# Side-chain replacements in a minibinder against ResA

The target is the thiol-disulfide oxidoreductase ResA from Emticicia.

Target sequence: MSKYLILFLLSLLSFKTFAQEENPYEAYKVKWIGKPAPDFKYKDISGKEFFLSDLKGKVVLMNCWFINCSGCRIEYPGLQNLKNRLEKQHKADQIVLLSLALDSKEQLQEYLKKMPLNFFHMADAGEITQGIYGALGFPTNLIIDKNGIIRHIKLGGSPQSADDIEYEMLQLLKK

Starting minibinder: MKKDSLYFSFPLPKDWPKDFPKEEVLKAFKKKAEEVGFALDLPKTLKINGKEYDYIGEIYYDENLKKWILNADYEEK

Predicted structure:
Amino acid sequence: MSKYLILFLLSLLSFKTFAQEENPYEAYKVKWIGKPAPDFKYKDISGKEFFLSDLKGKVVLMNCWFINCSGCRIEYPGLQNLKNRLEKQHKADQIVLLSLALDSKEQLQEYLKKMPLNFFHMADAGEITQGIYGALGFPTNLIIDKNGIIRHIKLGGSPQSADDIEYEMLQLLKK
Amino acid sequence: MKKDSLYFSFPLPKDWPKDFPKEEVLKAFKKKAEEVGFALDLPKTLKINGKEYDYIGEIYYDENLKKWILNADYEEK
């Protein structure tokens, strides 16, 4: 049960209190869950561009990461299989998978040659991930419903990350 | 044999040279955490609900990002 490990690790980041005990990861989730996802122009490394708001009507995963990130590497193999699993379930056309990497376009393209990931890919995404979305650490995964509302946030990576992400996205597709 | 774990990496907001002493970089990370309202503590061992976890993280310089990274990584024994 990784939630108890997360809760304890977050208690190590205790606020200097004045009346409450609150950790920054729960505060991040409280800030964003239930809120409209901030809009931005997504610039795919292929040159295709769209606004995040253009994806309303679909469930969206925002995978915020960087190449040498330890938790990102742990969750990567599961993410590599995610698109195929969604296709087998006939859900792939209702879900958009967005990678937002801190690394340069050149570094990301070279990495993807060896470690393919069937997502859209944005390089140099720090102004989006760390700026607009205020990501404290990596990986940070946000799941956005068909109305553009952030419904789930997964902070940090584990071997179960891709399965957990898949489950939450599929739940959001159900009425 | 499935172990519980969490892996979370924190880029240092301030660009320091890669040959900077790790001890000073760690102080900077801790100072940054205090500026946003929390004390950063990275114990070598955690005990939660009778399970023990080891700190397996590190501080390192990321050549791609030109930034120091703190790995706050824990794994069940």

Every structure and outcome here is a computed view of the interface, not a laboratory measurement.

## Leu6→Asn/Phe38→Gln/Tyr74→Phe

The prediction for Leu6→Asn/Phe38→Gln/Tyr74→Phe is much weaker binding. Originally, Leu6 in the binder's first strand rests against target Ile6, Leu9 and Gly156, loop residue Phe38 against target Leu13, Phe15 and Pro24, and strand residue Tyr74 against target Leu9. The variant cannot be placed reliably, so its contacts are unknown. Trading two hydrophobic side chains for amides is a plausible cause. The starting sequence remains the working design.

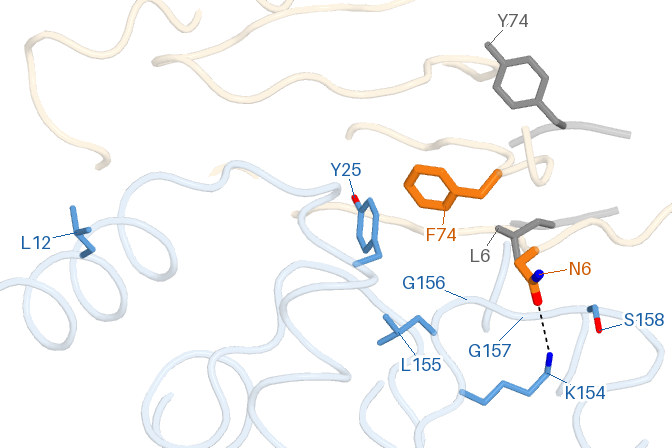
Leu6→Asn and Tyr74→Phe with target Leu12, Tyr25 and Lys154 to Ser158; old side chains are gray, new ones orange and target residues blue. In every panel, a dashed line is a polar contact in that particular model; the text counts only contacts that most of the models share.

## Phe10→Trp/Gly37→Ser/Ile48→Pro/Asn71→Leu

Applied to the working design, Phe10→Trp/Gly37→Ser/Ile48→Pro/Asn71→Leu is predicted to disfavor binding strongly. Trp10 hydrogen-bonds to the backbone of target Leu136 but gives up phenylalanine's contacts with Tyr25 and Gly137. Pro48 loses target Tyr4, Leu5 and Phe8, and proline may distort this second strand. Positions 37 and 71 contribute little either way. The binder shifts, breaking its Ser9 hydrogen bonds to target Ser70.

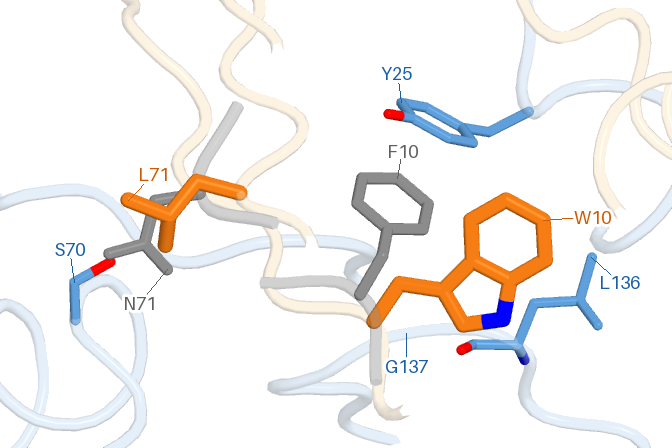
Phe10→Trp and Asn71→Leu with target Tyr25, Ser70, Leu136 and Gly137.

## Ala39→Lys/Thr45→Val/Tyr60→Ala/Asn71→His

The Ala39→Lys/Thr45→Val/Tyr60→Ala/Asn71→His variant is a stronger predicted binder and becomes the working design. In the fifth strand, Asn71 only grazes target Ser70, whereas the longer His71 hydrogen-bonds to it. That may offset the backbone bonds lost between position 39 and target Ser14 and between the Tyr60 side chain and target Asn68. Position 45 stays off the interface. With four replacements and a shifted pose, histidine cannot take sole credit.

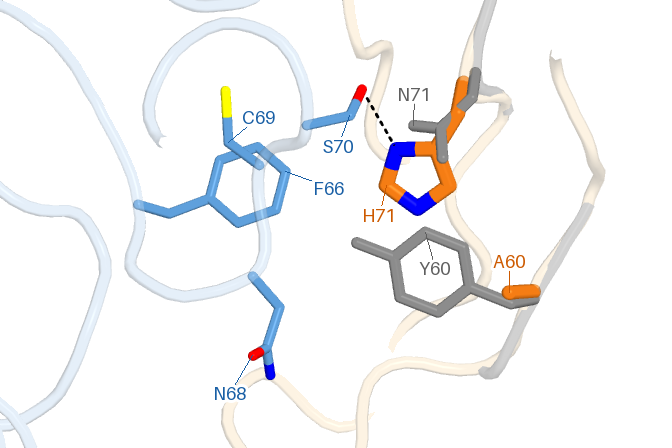
Asn71→His and Tyr60→Ala with target Phe66, Asn68, Cys69 and Ser70.

## Lys2→Trp/Lys3→His/Ser9→Val/Pro11→Glu

Modelling Lys2→Trp/Lys3→His/Ser9→Val/Pro11→Glu gives much weaker binding. Ser9 anchors the first strand through hydrogen bonds to target Ser70 and the Phe138 backbone. Val9 has no hydroxyl and pairs with target Leu136 instead, suggesting that the strand slips. Charged Glu11 abandons the target's Phe66 and Phe138 rings. Trp2 reaches target Ile74 and Pro159 and His3 brushes Gly157, apparently too little to compensate.

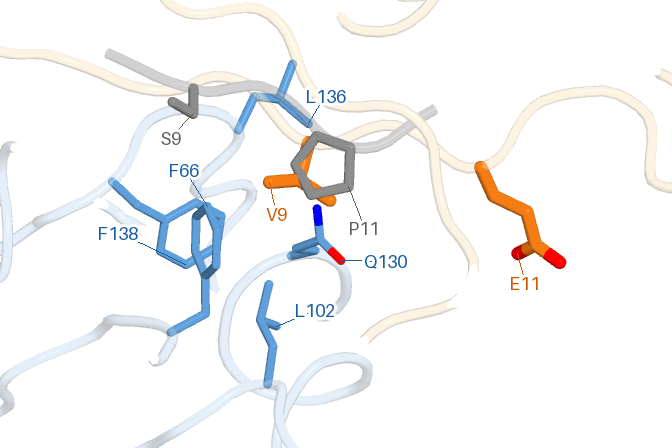
Ser9→Val and Pro11→Glu, with the old binder laid onto the new pose, beside target Phe66, Leu102, Gln130, Leu136 and Phe138.

## Tyr7→His/Pro11→Val/Pro13→Lys

Tyr7→His/Pro11→Val/Pro13→Lys favors binding in the prediction, and all three replacements are carried forward. The smaller His7 ring keeps target Gly71, Ile74 and the backbone bond to Gly157, while trading contact with Ser70 for packing against Gly157. Val11 covers target Phe66 and Phe138 as proline does, and may suit a strand better. Loop residue Lys13 just reaches target Gln130. The pose also adjusts, bringing binder Phe8 against target Leu9 and Leu136.

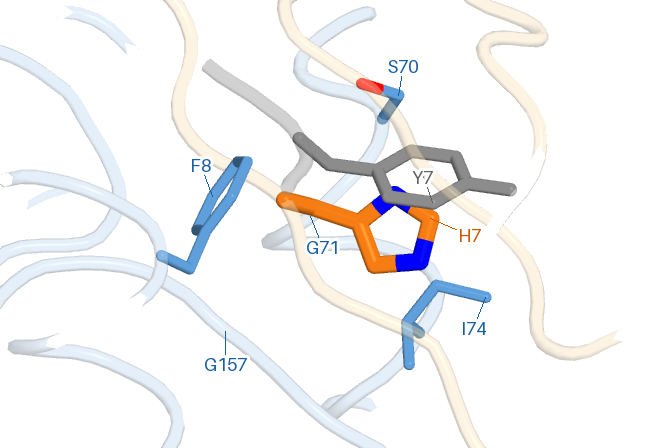
Tyr7→His with target Phe8, Ser70, Gly71, Ile74 and Gly157.

## Leu6→Ile/Phe8→Tyr/Leu46→Tyr

The Leu6→Ile/Phe8→Tyr/Leu46→Tyr variant is expected to bind more weakly than the working design. Tyr8 keeps most of phenylalanine's contacts and adds hydrogen bonds to target Gly137 and Thr140. However, Ile6 leaves target Tyr4, Leu5 and Phe8, and Tyr46 in the second strand leaves target Phe8 and Ser11. The lost hydrophobic packing may outweigh the new bonds.

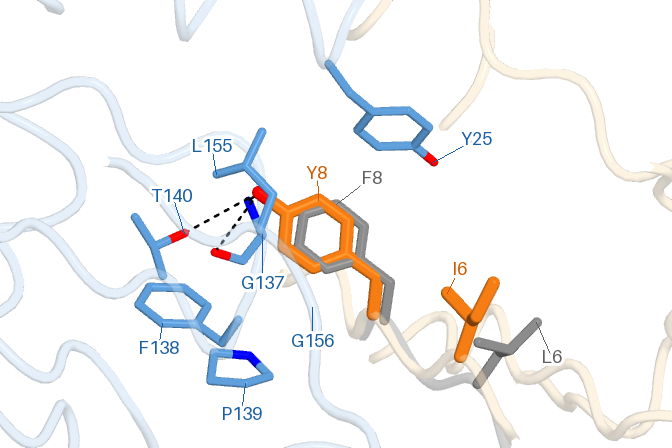
Phe8→Tyr and Leu6→Ile with target Tyr25, Gly137, Phe138, Thr140 and Leu155.

## Phe38→Leu/Lys39→Arg/Tyr53→Phe

Computed binding for Phe38→Leu/Lys39→Arg/Tyr53→Phe is essentially unaltered, so the working design stays. Leu38 still meets target Leu13, Phe15 and Pro24, though not Glu22 or Asn23. Lys39 has a backbone bond to target Ser14 in the current pose, and Arg39 preserves it. Position 53 has only a glancing contact with target Tyr4 to lose. These conservative exchanges appear to be tolerated.

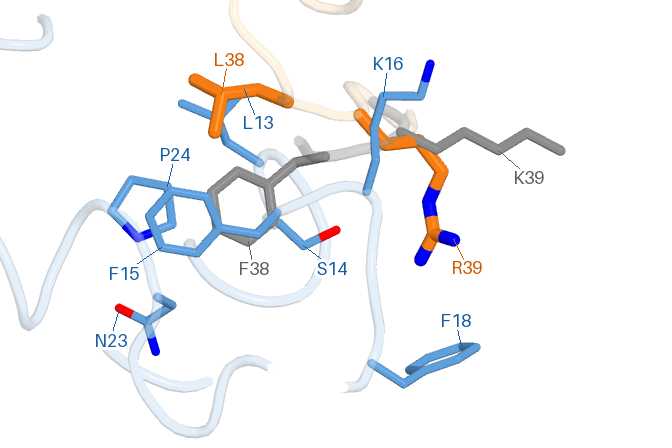
Phe38→Leu and Lys39→Arg with target Leu13, Ser14, Phe15 and Pro24.

## Ser5→Lys/His7→Tyr/Val11→Pro

In the model, Ser5→Lys/His7→Tyr/Val11→Pro disfavors binding. Lys5 lies against target Ile74 and Pro159, which serine only skims. The other two replacements restore starting residues: Tyr7 again packs against target Ser70 rather than Gly157, and Pro11 keeps Phe66 and Phe138. Binder Phe8 loses target Leu9 and Leu136. The reversal suggests that His7, Val11 or both matter to the earlier gain.

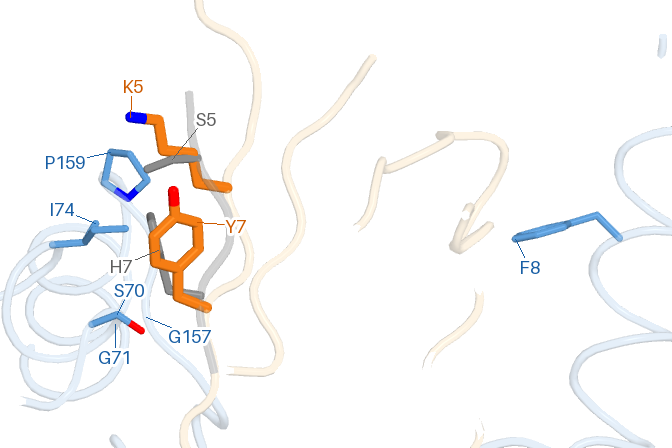
His7→Tyr and Ser5→Lys with target Ser70, Gly71, Ile74, Gly157 and Pro159.

## His7→Tyr/Asn64→Lys

The His7→Tyr/Asn64→Lys variant is a far weaker predicted binder. Tyr7 makes the same exchange of contacts as before, and the pose moves. In a binder loop, Asn64 hydrogen-bonds to target Asp103 and leans on Gln107, while Lys64 makes only a backbone bond to Gln107. Despite its complementary charge, lysine forms no salt bridge with Asp103, perhaps because it is too long for this spot.

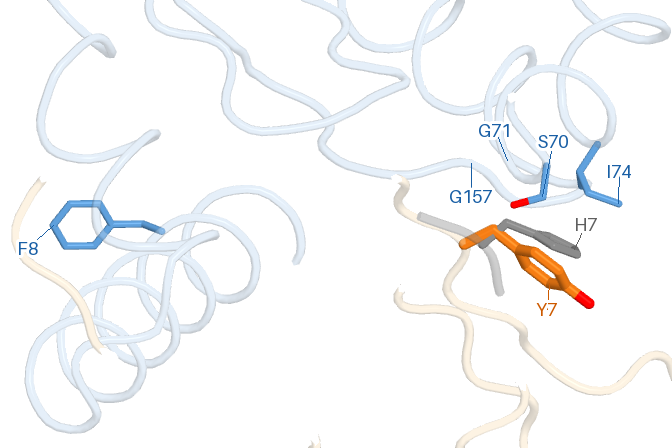
His7→Tyr with target Phe8, Ser70, Gly71, Ile74 and Gly157.

## Lys39→Leu/Leu46→Met

The calculation for Lys39→Leu/Leu46→Met gives weaker binding. Leu39 loses the backbone bond to target Ser14 and merely brushes Tyr25. Met46 leaves target Phe8 and Ser11 for slight contact with Asn23. Both positions thus part from the target's N-terminal stretch, although the contacts do not reveal which replacement drives the move.

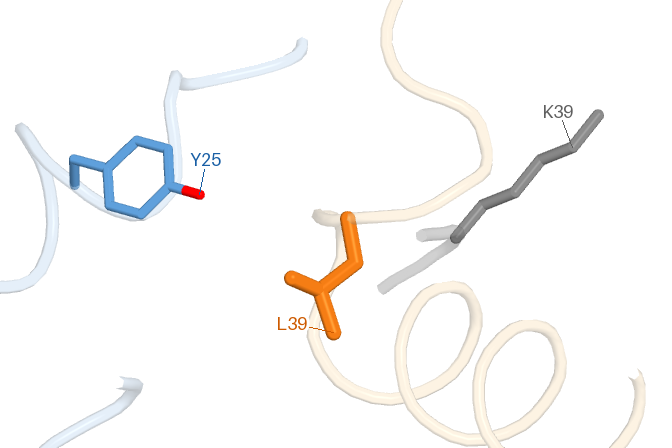
Lys39→Leu, with the old binder laid onto the new pose, beside target Tyr25.

## Phe10→Tyr/Gly37→Thr/Asp41→Glu/Leu65→Val

Applied to the working design, Phe10→Tyr/Gly37→Thr/Asp41→Glu/Leu65→Val is expected to disfavor binding sharply. Loop residue Leu65 spans target Phe66, Leu102 and Asp103, but the shorter valine misses Phe66. Glu41 loses a backbone bond to target Leu12, and Thr37 loses glycine's faint contacts. Tyr10 packs against target Leu136 and Gly137, improving on phenylalanine's light touch, so the loop replacements look the likelier cause.

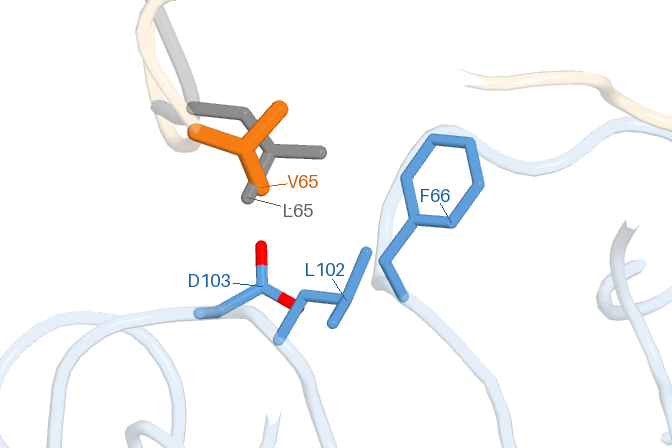
Leu65→Val with target Phe66, Leu102 and Asp103.

## Phe8→His/Tyr53→Leu/Leu65→Phe

The Phe8→His/Tyr53→Leu/Leu65→Phe variant is modelled as a much weaker binder. Binder Phe8 fills a largely nonpolar site, and the smaller, more polar His8 retains target Tyr25, Gly137, Leu155 and Gly156 but loses Leu9, Leu136 and Phe138. Phe65 keeps leucine's partners, and Leu53 gives up very little. Poorer filling at position 8 is the most evident explanation.

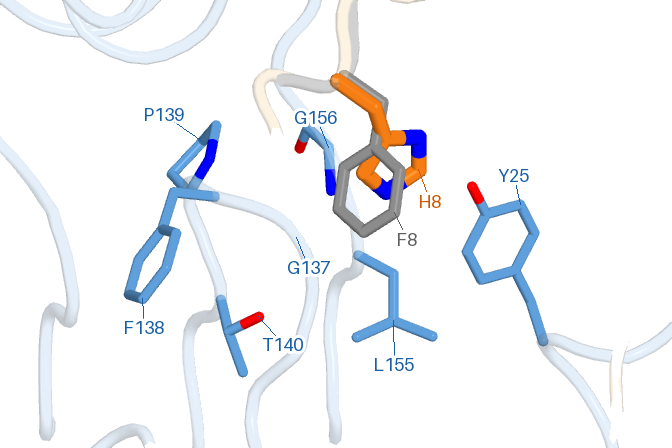
Phe8→His with target Tyr25, Gly137, Phe138, Leu155 and Gly156.

## Phe38→Trp/Ile69→Met

Weaker binding is computed for Phe38→Trp/Ile69→Met. Trp38 keeps target Pro24 and adds Tyr25, but leaves Leu13, Phe15, Glu22 and Asn23, possibly because its double ring is too bulky. Met69 in the fifth strand meets target Phe66 just as isoleucine does, yet nearby binder His71 loses its hydrogen bond to target Ser70. Either replacement could be responsible.

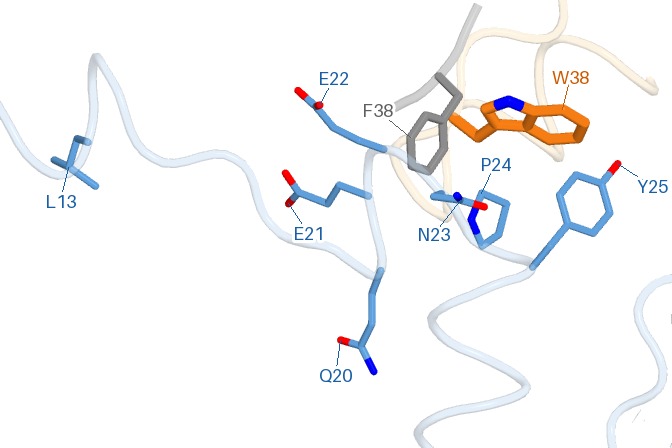
Phe38→Trp with target Leu13 and Gln20 to Tyr25.

## Phe10→Tyr/Trp16→Leu

Phe10→Tyr/Trp16→Leu is predicted to favor binding, and the pair joins the working design. Phe10 only skims target Leu12, Tyr25 and Leu136, whereas Tyr10, with its added hydroxyl, hydrogen-bonds to Tyr25. Loop position 16 has no lasting target contact with either residue, though an indirect effect is possible. Tyr10 lacks this bond in the earlier variant containing Val65, so any benefit seems to depend on its surroundings.

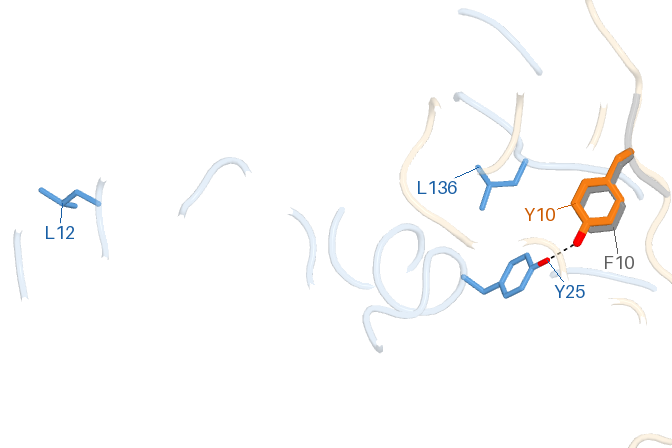
Phe10→Tyr with target Leu12, Tyr25 and Leu136.

## Phe8→Asn/Tyr10→Val/Gly37→Ile

The Phe8→Asn/Tyr10→Val/Gly37→Ile variant is expected to bind far more weakly. Asn8 hydrogen-bonds to target Tyr25 and the Phe138 backbone but surrenders packing against Leu136, Gly137, Phe138, Leu155 and Gly156. Val10 cannot make tyrosine's hydrogen bond, and position 37 remains off the interface. Polar bonds appear to be a poor substitute for an aromatic ring at position 8.

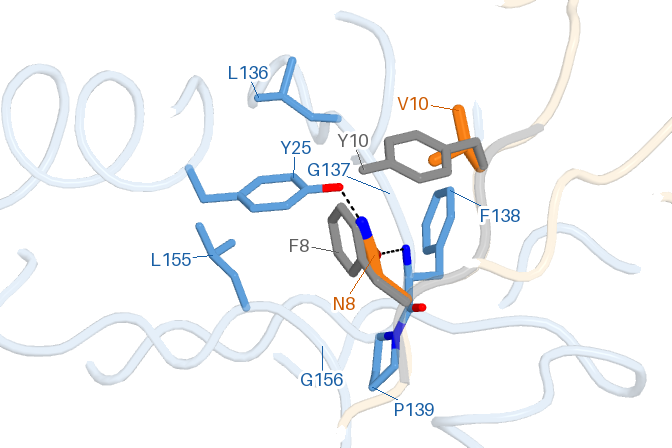
Phe8→Asn and Tyr10→Val with target Tyr25, Leu136, Gly137, Phe138 and Leu155.

## His7→Asn/Ser9→Ile

The prediction for His7→Asn/Ser9→Ile is weaker binding. Asn7 adds a hydrogen bond to the target Gly157 backbone but no longer packs against Gly157 or Ile74. Ile9 keeps the backbone pairing with target Phe138 and gains contact with Cys69 and Gly71, at the price of the Ser70 hydrogen bond. Binder Asn64 also releases target Asp103. Extra bulk at position 9 does not seem to repay these losses.

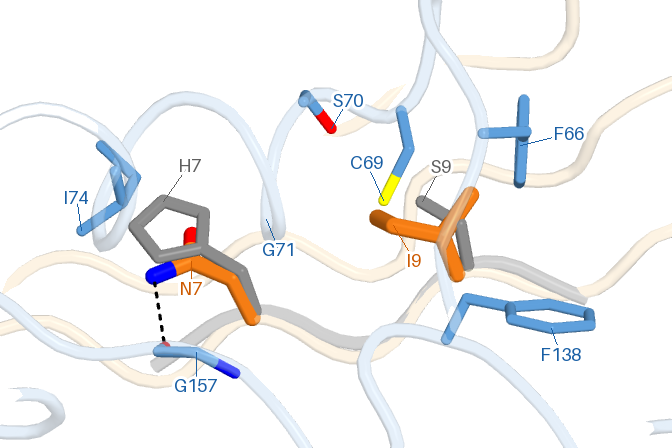
His7→Asn and Ser9→Ile with target Phe66, Ser70, Gly71, Ile74, Phe138 and Gly157.

## His7→Glu/Asp73→Met

In the model, His7→Glu/Asp73→Met strongly disfavors binding. Met73 cannot reproduce the hydrogen bond from Asp73, in the fifth strand, to target Ser70. Glu7 bonds to that serine instead, but loses packing against target Gly71 and Gly157. As the pose shifts, binder Ser9 and His71 also let go of Ser70, suggesting that these polar contacts depend on one another.

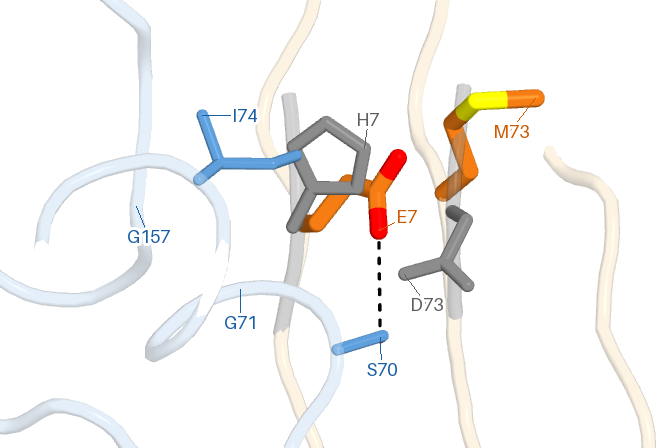
His7→Glu and Asp73→Met with target Ser70, Gly71, Ile74 and Gly157.

## Met1→Lys/Asp62→Asn

The Met1→Lys/Asp62→Asn variant is about level with the working design in predicted binding and is not adopted. Position 1 stays clear of the target. In the fourth strand, Asn62 exchanges aspartate's contact with target Asn68 for a hydrogen bond to the Ile67 backbone, apparently an even trade.

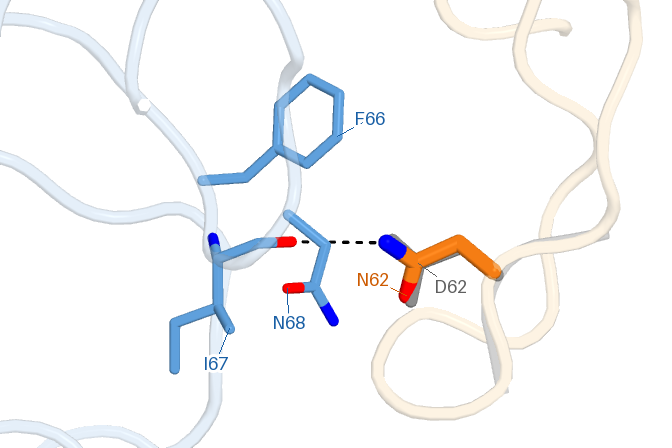
Asp62→Asn with target Phe66, Ile67 and Asn68.

## The resulting design

The best design carries Tyr7→His/Phe10→Tyr/Pro11→Val/Pro13→Lys/Trp16→Leu/Ala39→Lys/Thr45→Val/Tyr60→Ala/Asn71→His. It is predicted to bind far better than the start, with a confidently modelled interface.

Final sequence: MKKDSLHFSYVLKKDLPKDFPKEEVLKAFKKKAEEVGFKLDLPKVLKINGKEYDYIGEIAYDENLKKWILHADYEEK

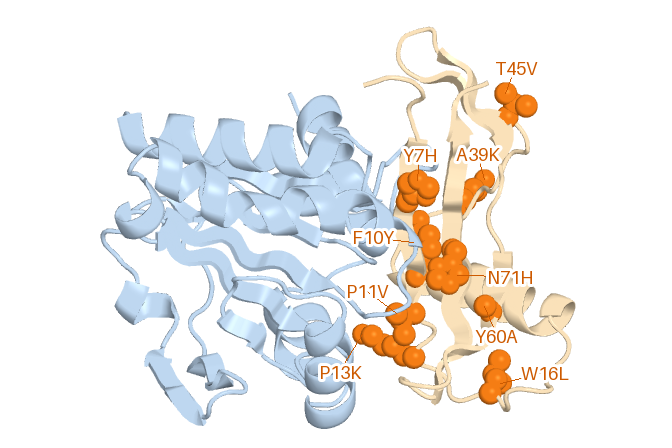
The whole final complex, with the target pale blue, the binder pale orange and side chains that differ from the start as orange spheres.

## What the predictions favor

Binder positions 7 to 11 form the core of the interface, making backbone hydrogen bonds with target Gly157 and Phe138. The predictions favor histidine at 7 against target Gly71 and Ile74, phenylalanine at 8 between target Tyr25, Phe138 and Leu155, and tyrosine at 10 to bond with Tyr25.

Around target Ser70, they favor the hydrogen-bonding side chains of binder Ser9, His71 and Asp73. Target Phe66 is best served by the hydrophobic Val11, Leu65 and Ile69, while binder Asn64 suits target Asp103 and Gln107. Phenylalanine or leucine fits position 38, beside target Pro24.

The choices to avoid are smaller polar residues at 8, nonpolar ones at 9 or 73, glutamate at 7 or 11, lysine at 64, valine at 65 and tryptophan at 10 or 38. Each is seen only alongside other replacements, so these preferences are inferences. Overall, new hydrogen bonds look most useful when they leave the existing packing intact.